# Side-chain preferences of a nanobody against a Collimonas acyl carrier protein

A methionine flanked by glutamates stood out on the largely helical, acidic binding site of the target, an acyl carrier protein from Collimonas. All structures and binding effects described here were predicted by computation, and none was measured in an experiment.

Target sequence: MSAADTTTIRIRERVLSILADELAHPGEPLDVYVPISALGADSLDAIELTMEVESELKISFSDDEWFAADMTAMQIVERVVAKVNAV

Starting nanobody: QVQLVESGGGLVQAGGSLRLSCAASGFTLSTYNSAWYRQAPGKEREWVAAILARGGLTRYADSVKGRFTISRDNAKNTVYLQMNSLKPEDTAVYYCNVRNRRLRDGGIDYWGQGTQVTVSA

Predicted complex (target, then binder):
Amino acid sequence: MSAADTTTIRIRERVLSILADELAHPGEPLDVYVPISALGADSLDAIELTMEVESELKISFSDDEWFAADMTAMQIVERVVAKVNAV
Amino acid sequence: QVQLVESGGGLVQAGGSLRLSCAASGFTLSTYNSAWYRQAPGKEREWVAAILARGGLTRYADSVKGRFTISRDNAKNTVYLQMNSLKPEDTAVYYCNVRNRRLRDGGIDYWGQGTQVTVSA
């Protein structure tokens, strides 16, 4: 496992932790394969999650990269990983 | 009793400025995320700006970025929207929204009644 792969794994775990803290019911695993809207999130929640990820990882998304409520947690993770790797 | 009251709207010429206020009562505003939305006649309500409880982080819709500034005064329990370089396209009813996440805290989602902003050419 390369250093780049280890960094990607850490980013993925960090993003999933942020999403679980905001979207999962206590004691339940986060369902990463349904849209976050199915977990009760709306457009403002998606904006807030974008801002939390930006702050946590010290990155900046352009407006067309912001998360949307119809995205799954896996899609959000993929977007964040792609953003971090595009330095 | 929880209440959000917007004020500061009015009629202004293009290029002018207005400051909207959203005064909260019945709860501590700074413990929640706050946002401004707007709705023009015949259009869907759209998000304008947000300020998070955590760290006071702010974000803006592209259409207002660089012209509008959201801020919060915790001592006055009030959120503001400073609107500069106003355009006719900014004409709308502006709404203050305060919420936390539905899943975590049983879902609060408070809206004010709105304040009209009209920008003449």

Residues were numbered sequentially along each chain, without an antibody scheme. All mutations were in the binder, and each variant was compared with the baseline, the best design up to that point.

## 1. p.Asn33Tyr and p.Ala35Ile

In the binder's first binding loop, CDR1, Asn33 hydrogen-bonded to target Glu48 and Ala35 rested against target Leu44. Enlarging both gave a predicted loss, and the starting design was kept. No reliable binding pose emerged. Crowding was plausible, but could not be assigned to either mutation.

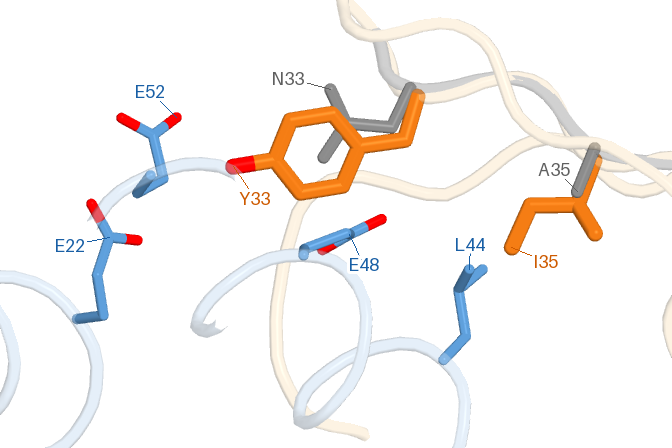
Mutations p.Asn33Tyr and p.Ala35Ile are overlaid on the earlier pose near target Leu44 and Glu48, with old side chains gray, new ones orange and target residues blue. Only one of the repeated predictions is pictured each time, with dashes for its possible hydrogen bonds; some don't hold up in repeat predictions, and the text doesn't count them.

## 2. p.Arg99Leu

Arg99 in CDR3 formed a salt bridge with target Asp42 and lay against target Leu44. With leucine there, predicted affinity fell, and the mutation was dropped. The complex could not be modelled confidently, perhaps because leucine offered no charge to pair with the aspartate.

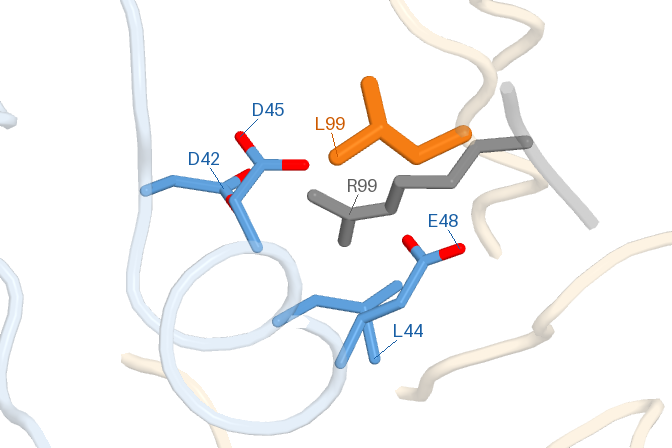
Mutation p.Arg99Leu is shown with target Asp42, Leu44, Asp45 and Glu48.

## 3. p.Arg59Lys and p.Asp105Val

Arg59 in CDR2 touched target Met51 and Trp66 and formed salt bridges with Glu54 and Asp63, while Asp105 in CDR3 had no stable partner. The pair of mutations was predicted to be advantageous and entered the baseline.

Lys59 kept those contacts except the Asp63 bridge. Binder Ala50 and Leu57 now met target Met51, and binder Leu52 shifted from target Glu48 to Glu52. Closer packing around the methionine or the removal of a negative charge near an acidic target may have helped, but the two were not separated.

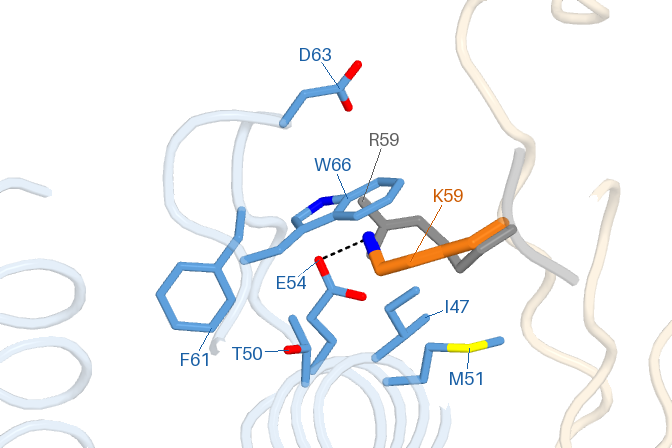
Mutation p.Arg59Lys is shown with target Met51, Glu54, Asp63 and Trp66.

## 4. p.Leu52Ile and p.Arg102Gly

Leu52 in CDR2 lay against target Met51 and Glu52, and Arg102 in CDR3 touched target Asp21 and paired with Glu22. Predicted affinity decreased, leaving the baseline unchanged. Without a dependable pose, the cause could have been isoleucine's branching near the backbone, the missing arginine, or both.

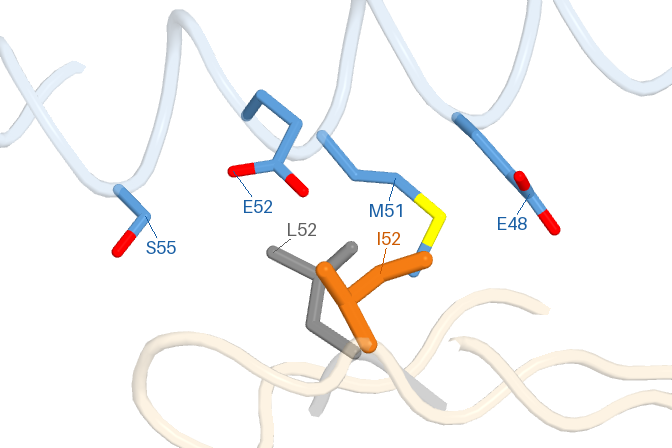
Mutation p.Leu52Ile is overlaid on the earlier pose beside target Glu48, Met51 and Glu52.

## 5. p.Arg99Gln

In this baseline, binder Arg99 bridged target Asp42 and Asp45 and contacted Leu44 and Glu48. Glutamine brought a large predicted loss and was discarded. The binder's placement was uncertain. Since neither a polar nor a hydrophobic neutral residue had matched arginine, its positive charge probably mattered.

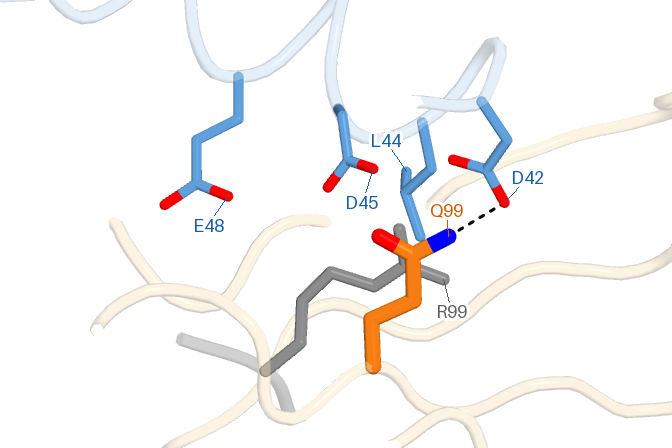
Mutation p.Arg99Gln appears with target Asp42, Leu44 and Asp45.

## 6. p.Ala50Phe and p.Arg54His

Within CDR2, Ala50 touched target Met51 and Arg54 formed a salt bridge with target Glu52. The variant was predicted to diminish binding and was not retained. Phe50 reached target Glu48 as well as Met51, but His54 made no lasting contact, and binder Arg101 lost its bridge to target Asp45. The added packing apparently did not repay the lost charge pairing.

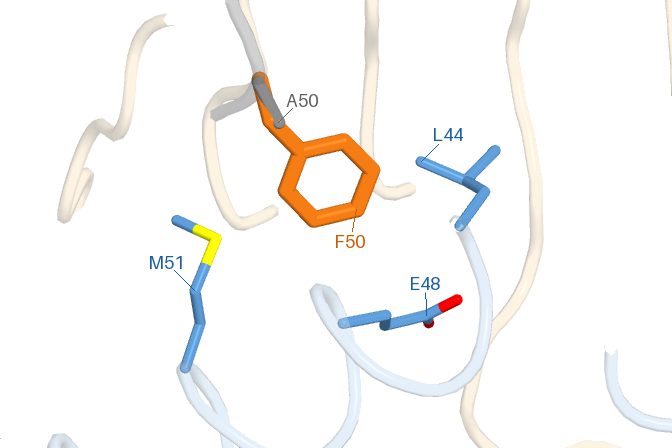
Mutation p.Ala50Phe is shown with target Leu44, Glu48 and Met51.

## 7. p.Asn33Gly

Binder Asn33 both leaned on target Glu48 and hydrogen-bonded to it. Removing its side chain was predicted to be severely damaging, so asparagine stayed. No convincing pose was found. Loss of the amide's hydrogen bond, or greater flexibility in CDR1, may have been responsible.

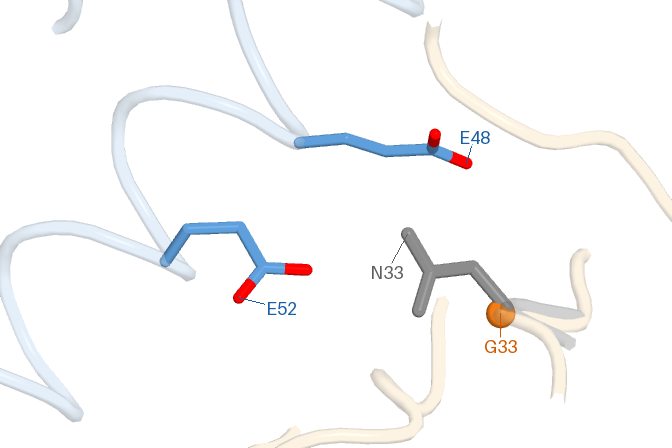
Mutation p.Asn33Gly is overlaid on the earlier pose near target Glu48 and Glu52.

## 8. p.Asn33Pro and p.Leu103Gln

Binder Asn33 engaged target Glu48, while Leu103 in CDR3 lay along target Leu23, Ala24 and His25. Predicted affinity fell sharply, and neither mutation was kept. The pose was unresolved. Proline cannot donate a hydrogen bond, which fitted the earlier results at position 33, although the polar glutamine may also have contributed.

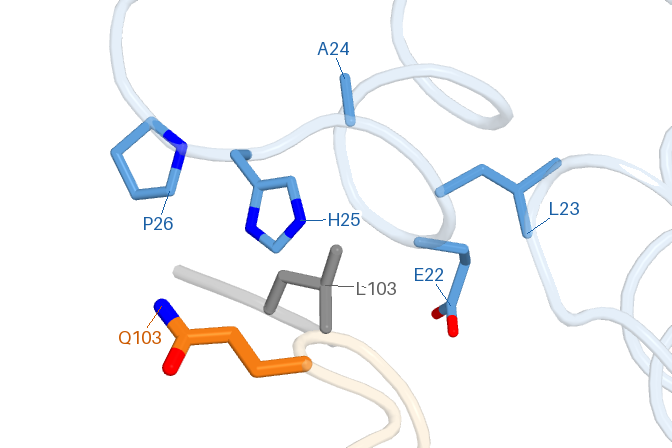
Mutation p.Leu103Gln is overlaid on the earlier pose by target Leu23, Ala24 and His25.

## 9. p.Leu57His

Leu57 in CDR2 sat against target Met51 and Glu54. Histidine produced a large predicted gain and was carried forward. His57 preserved the methionine contact and added a hydrogen bond to Glu54. Its ring probably suited this boundary between hydrophobic and acidic surface because it could both pack and donate a hydrogen bond.

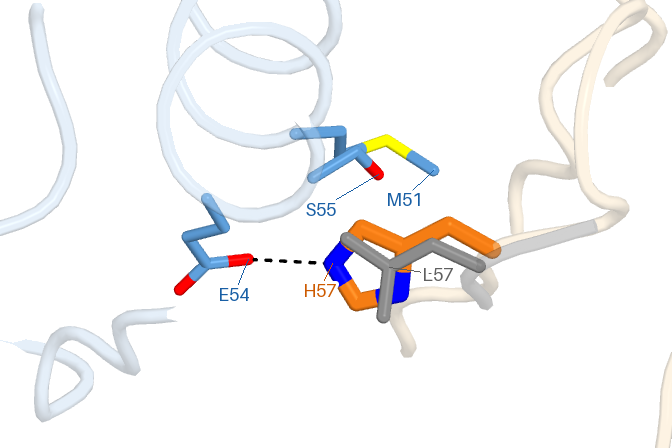
Mutation p.Leu57His appears with target Met51, Glu54 and Ser55.

## 10. p.Ala35Leu

The methyl group of binder Ala35 met target Leu44. Leucine was predicted to diminish binding greatly, and alanine remained. Leu35 still touched Leu44, but contacts shifted elsewhere: binder Lys59 left target Thr50, binder His57 packed against target Glu54, and binder Arg99 bridged target Glu48. These changes did not explain so large a loss, though the earlier isoleucine variant was also consistent with limited room.

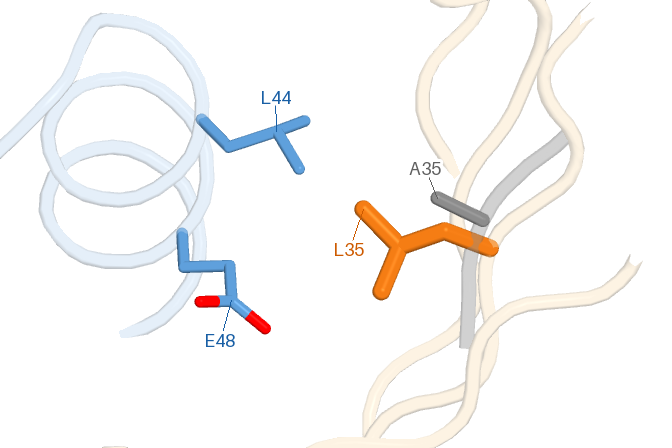
Mutation p.Ala35Leu is shown with target Leu44 and Glu48.

## 11. p.Arg102Leu and p.Leu103Tyr

By now, binder Arg102 only grazed target Asp21 and Glu22, and binder Leu103 only brushed target Glu22 and Asp45. The mutations were predicted to be tolerated, with essentially no change, and the baseline stood. Leu102 settled against target Glu22 and Leu23, while Tyr103 hydrogen-bonded to target His25 and packed against it and Pro26. Extra contacts here thus brought no evident benefit.

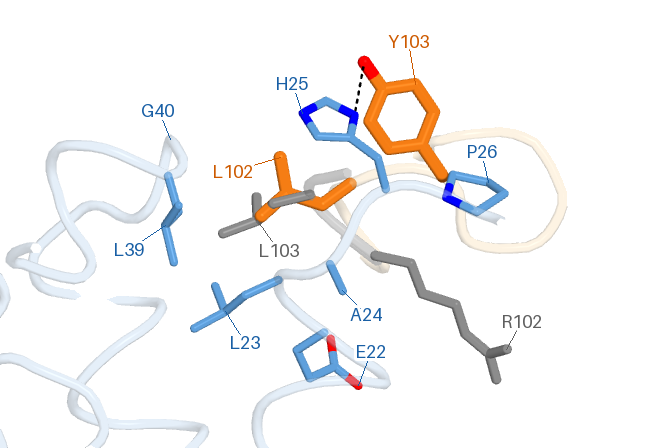
Mutations p.Arg102Leu and p.Leu103Tyr appear near target Glu22, Leu23, His25 and Pro26, with the old binder overlaid on the new pose.

## 12. p.Leu52Asn and p.Leu103Ile

Binder Leu52 nestled among target Glu48, Met51 and Glu52, whereas binder Leu103 made only marginal contacts. Predicted affinity decreased steeply, and the variant was set aside. Asn52 scarcely reached target Met51 and Ser55, Ile103 skimmed target Glu22, and binder Asn33 lost its hydrogen bond to Glu48. Lost hydrophobic packing at position 52 was the likelier cause, though it was not isolated.

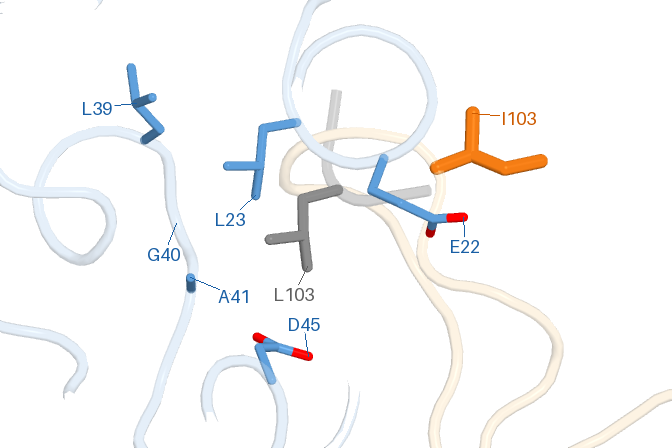
Mutation p.Leu103Ile is shown with target Glu22, Leu23 and Asp45.

## 13. p.Leu52Phe and p.Leu103Val

The same binder leucines were replaced, Leu52 packed around target Met51 and Leu103 loosely near target Glu22 and Asp45. The result was a predicted loss, and both leucines stayed.

Phe52 spread over target Leu44, Ile47, Glu48 and Met51. Val103 gained packing and a backbone hydrogen bond to target Glu22, and binder Tyr37 bonded to target Asp42. However, binder Ala35, Trp47 and Ala50 lost hold of target Leu44, Trp66 and Met51, respectively. The larger ring may have displaced the established hydrophobic contacts.

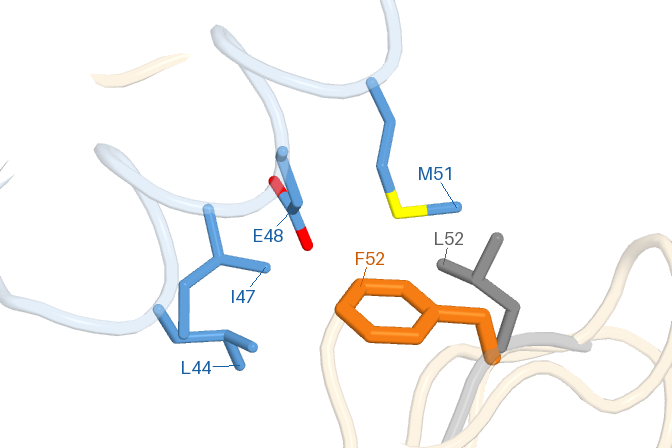
Mutation p.Leu52Phe appears near target Leu44, Ile47, Glu48 and Met51, with the old binder overlaid on the new pose.

## 14. p.Ile51Met and p.Asp109Glu

Binder Ile51 in CDR2 hardly reached target Met51, and Asp109 in CDR3 had no persistent target contact. Predicted affinity rose, and both mutations joined the baseline. Neither new side chain engaged the target steadily. Binder Val105 gained contact with target His25, while binder Ala50 lost contact with target Met51. The contacts did not explain the gain, which may have reflected an indirect change in loop shape.

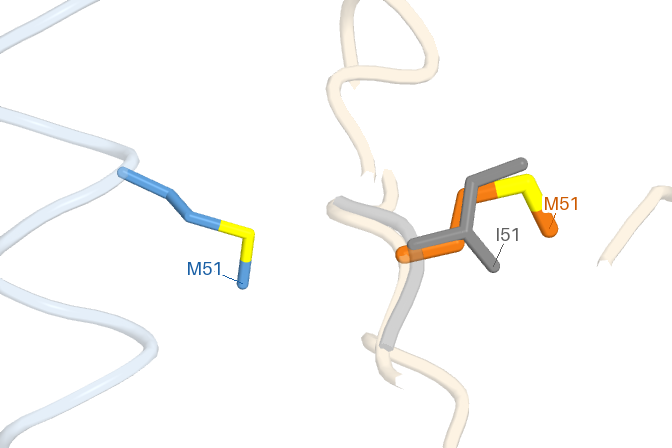
Binder mutation p.Ile51Met is shown with the target's own Met51.

## 15. p.Arg99Leu and p.Arg104Lys

Binder Arg99 paired with target Asp42 and Asp45 and touched Leu44. Arg104 in CDR3 lay on target Glu22 and Leu23 and hydrogen-bonded to the Leu39 backbone. The variant was predicted to be highly damaging and was dropped.

Leu99 made only glancing contact with target Asp45 and Glu48. Lys104 packed along target Leu23 to His25 and Leu39, with a backbone hydrogen bond to His25, which binder Val105 no longer touched. The missing Arg99 salt bridges probably contributed, given the earlier single mutations.

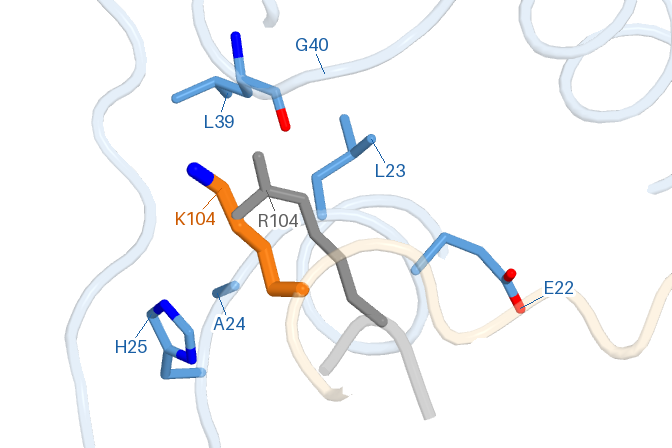
Mutation p.Arg104Lys appears with target Glu22, Leu23, His25 and Leu39.

## 16. p.His57Trp and p.Arg99Val

Binder His57 contacted target Met51 and hydrogen-bonded to Glu54, while binder Arg99 bridged target Asp42 and Asp45. A large predicted loss followed, and the baseline was retained. Trp57 kept histidine's interactions and extended to target Ser55, but Val99 had no stable partner, and binder Lys59 lost target Ile47 and Thr50. Removing the arginine was again a likely cause, leaving tryptophan's own effect unknown.

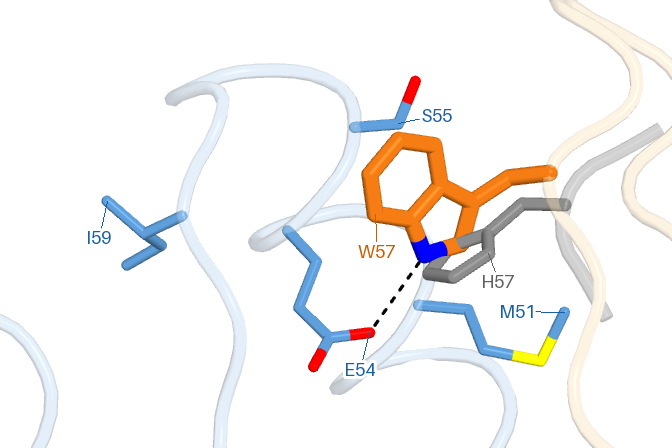
Mutation p.His57Trp is shown with target Met51, Glu54 and Ser55.

## Final design and target preferences

Variant 14 was the best overall, with a large predicted gain over the start and a confidently modelled interface. It carried p.Ile51Met, p.Leu57His, p.Arg59Lys, p.Asp105Val and p.Asp109Glu.

Final nanobody: QVQLVESGGGLVQAGGSLRLSCAASGFTLSTYNSAWYRQAPGKEREWVAAMLARGGHTKYADSVKGRFTISRDNAKNTVYLQMNSLKPEDTAVYYCNVRNRRLRVGGIEYWGQGTQVTVSA

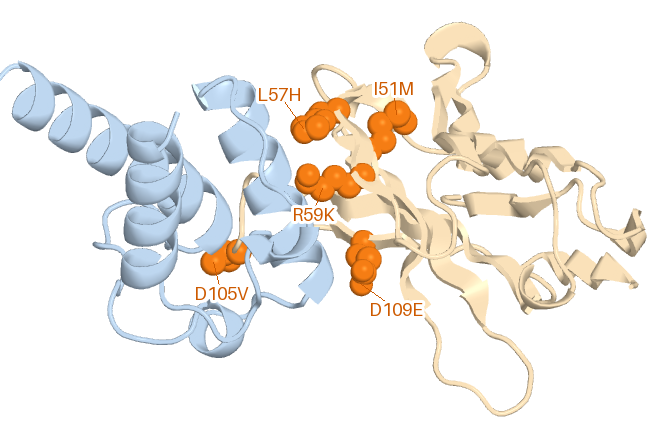
The final complex is shown with the target pale blue, the binder pale orange and side chains that differ from the start as orange spheres.

The predictions favored a binder that covered target Leu44, Ile47, Met51 and Trp66 while offering positive charges and hydrogen-bond donors to the surrounding acids. The best-supported binder residues were arginine at 99 for target Asp42 and Asp45, asparagine at 33 for target Glu48, histidine at 57 for target Met51 and Glu54, and a small alanine at 35 against target Leu44. Leucine at 52 and lysine at 59 were favored only through paired mutations. Binder Tyr37, Trp47, Lys65 and Arg101 also made contacts but were never varied.

The predictions argued against neutralizing position 99, removing the amide at 33, enlarging 35 or reshaping 52. Positions 102 and 103 accepted at least one alternative pair. Added contacts alone did not ensure a predicted gain, particularly when established packing or salt bridges were lost in exchange.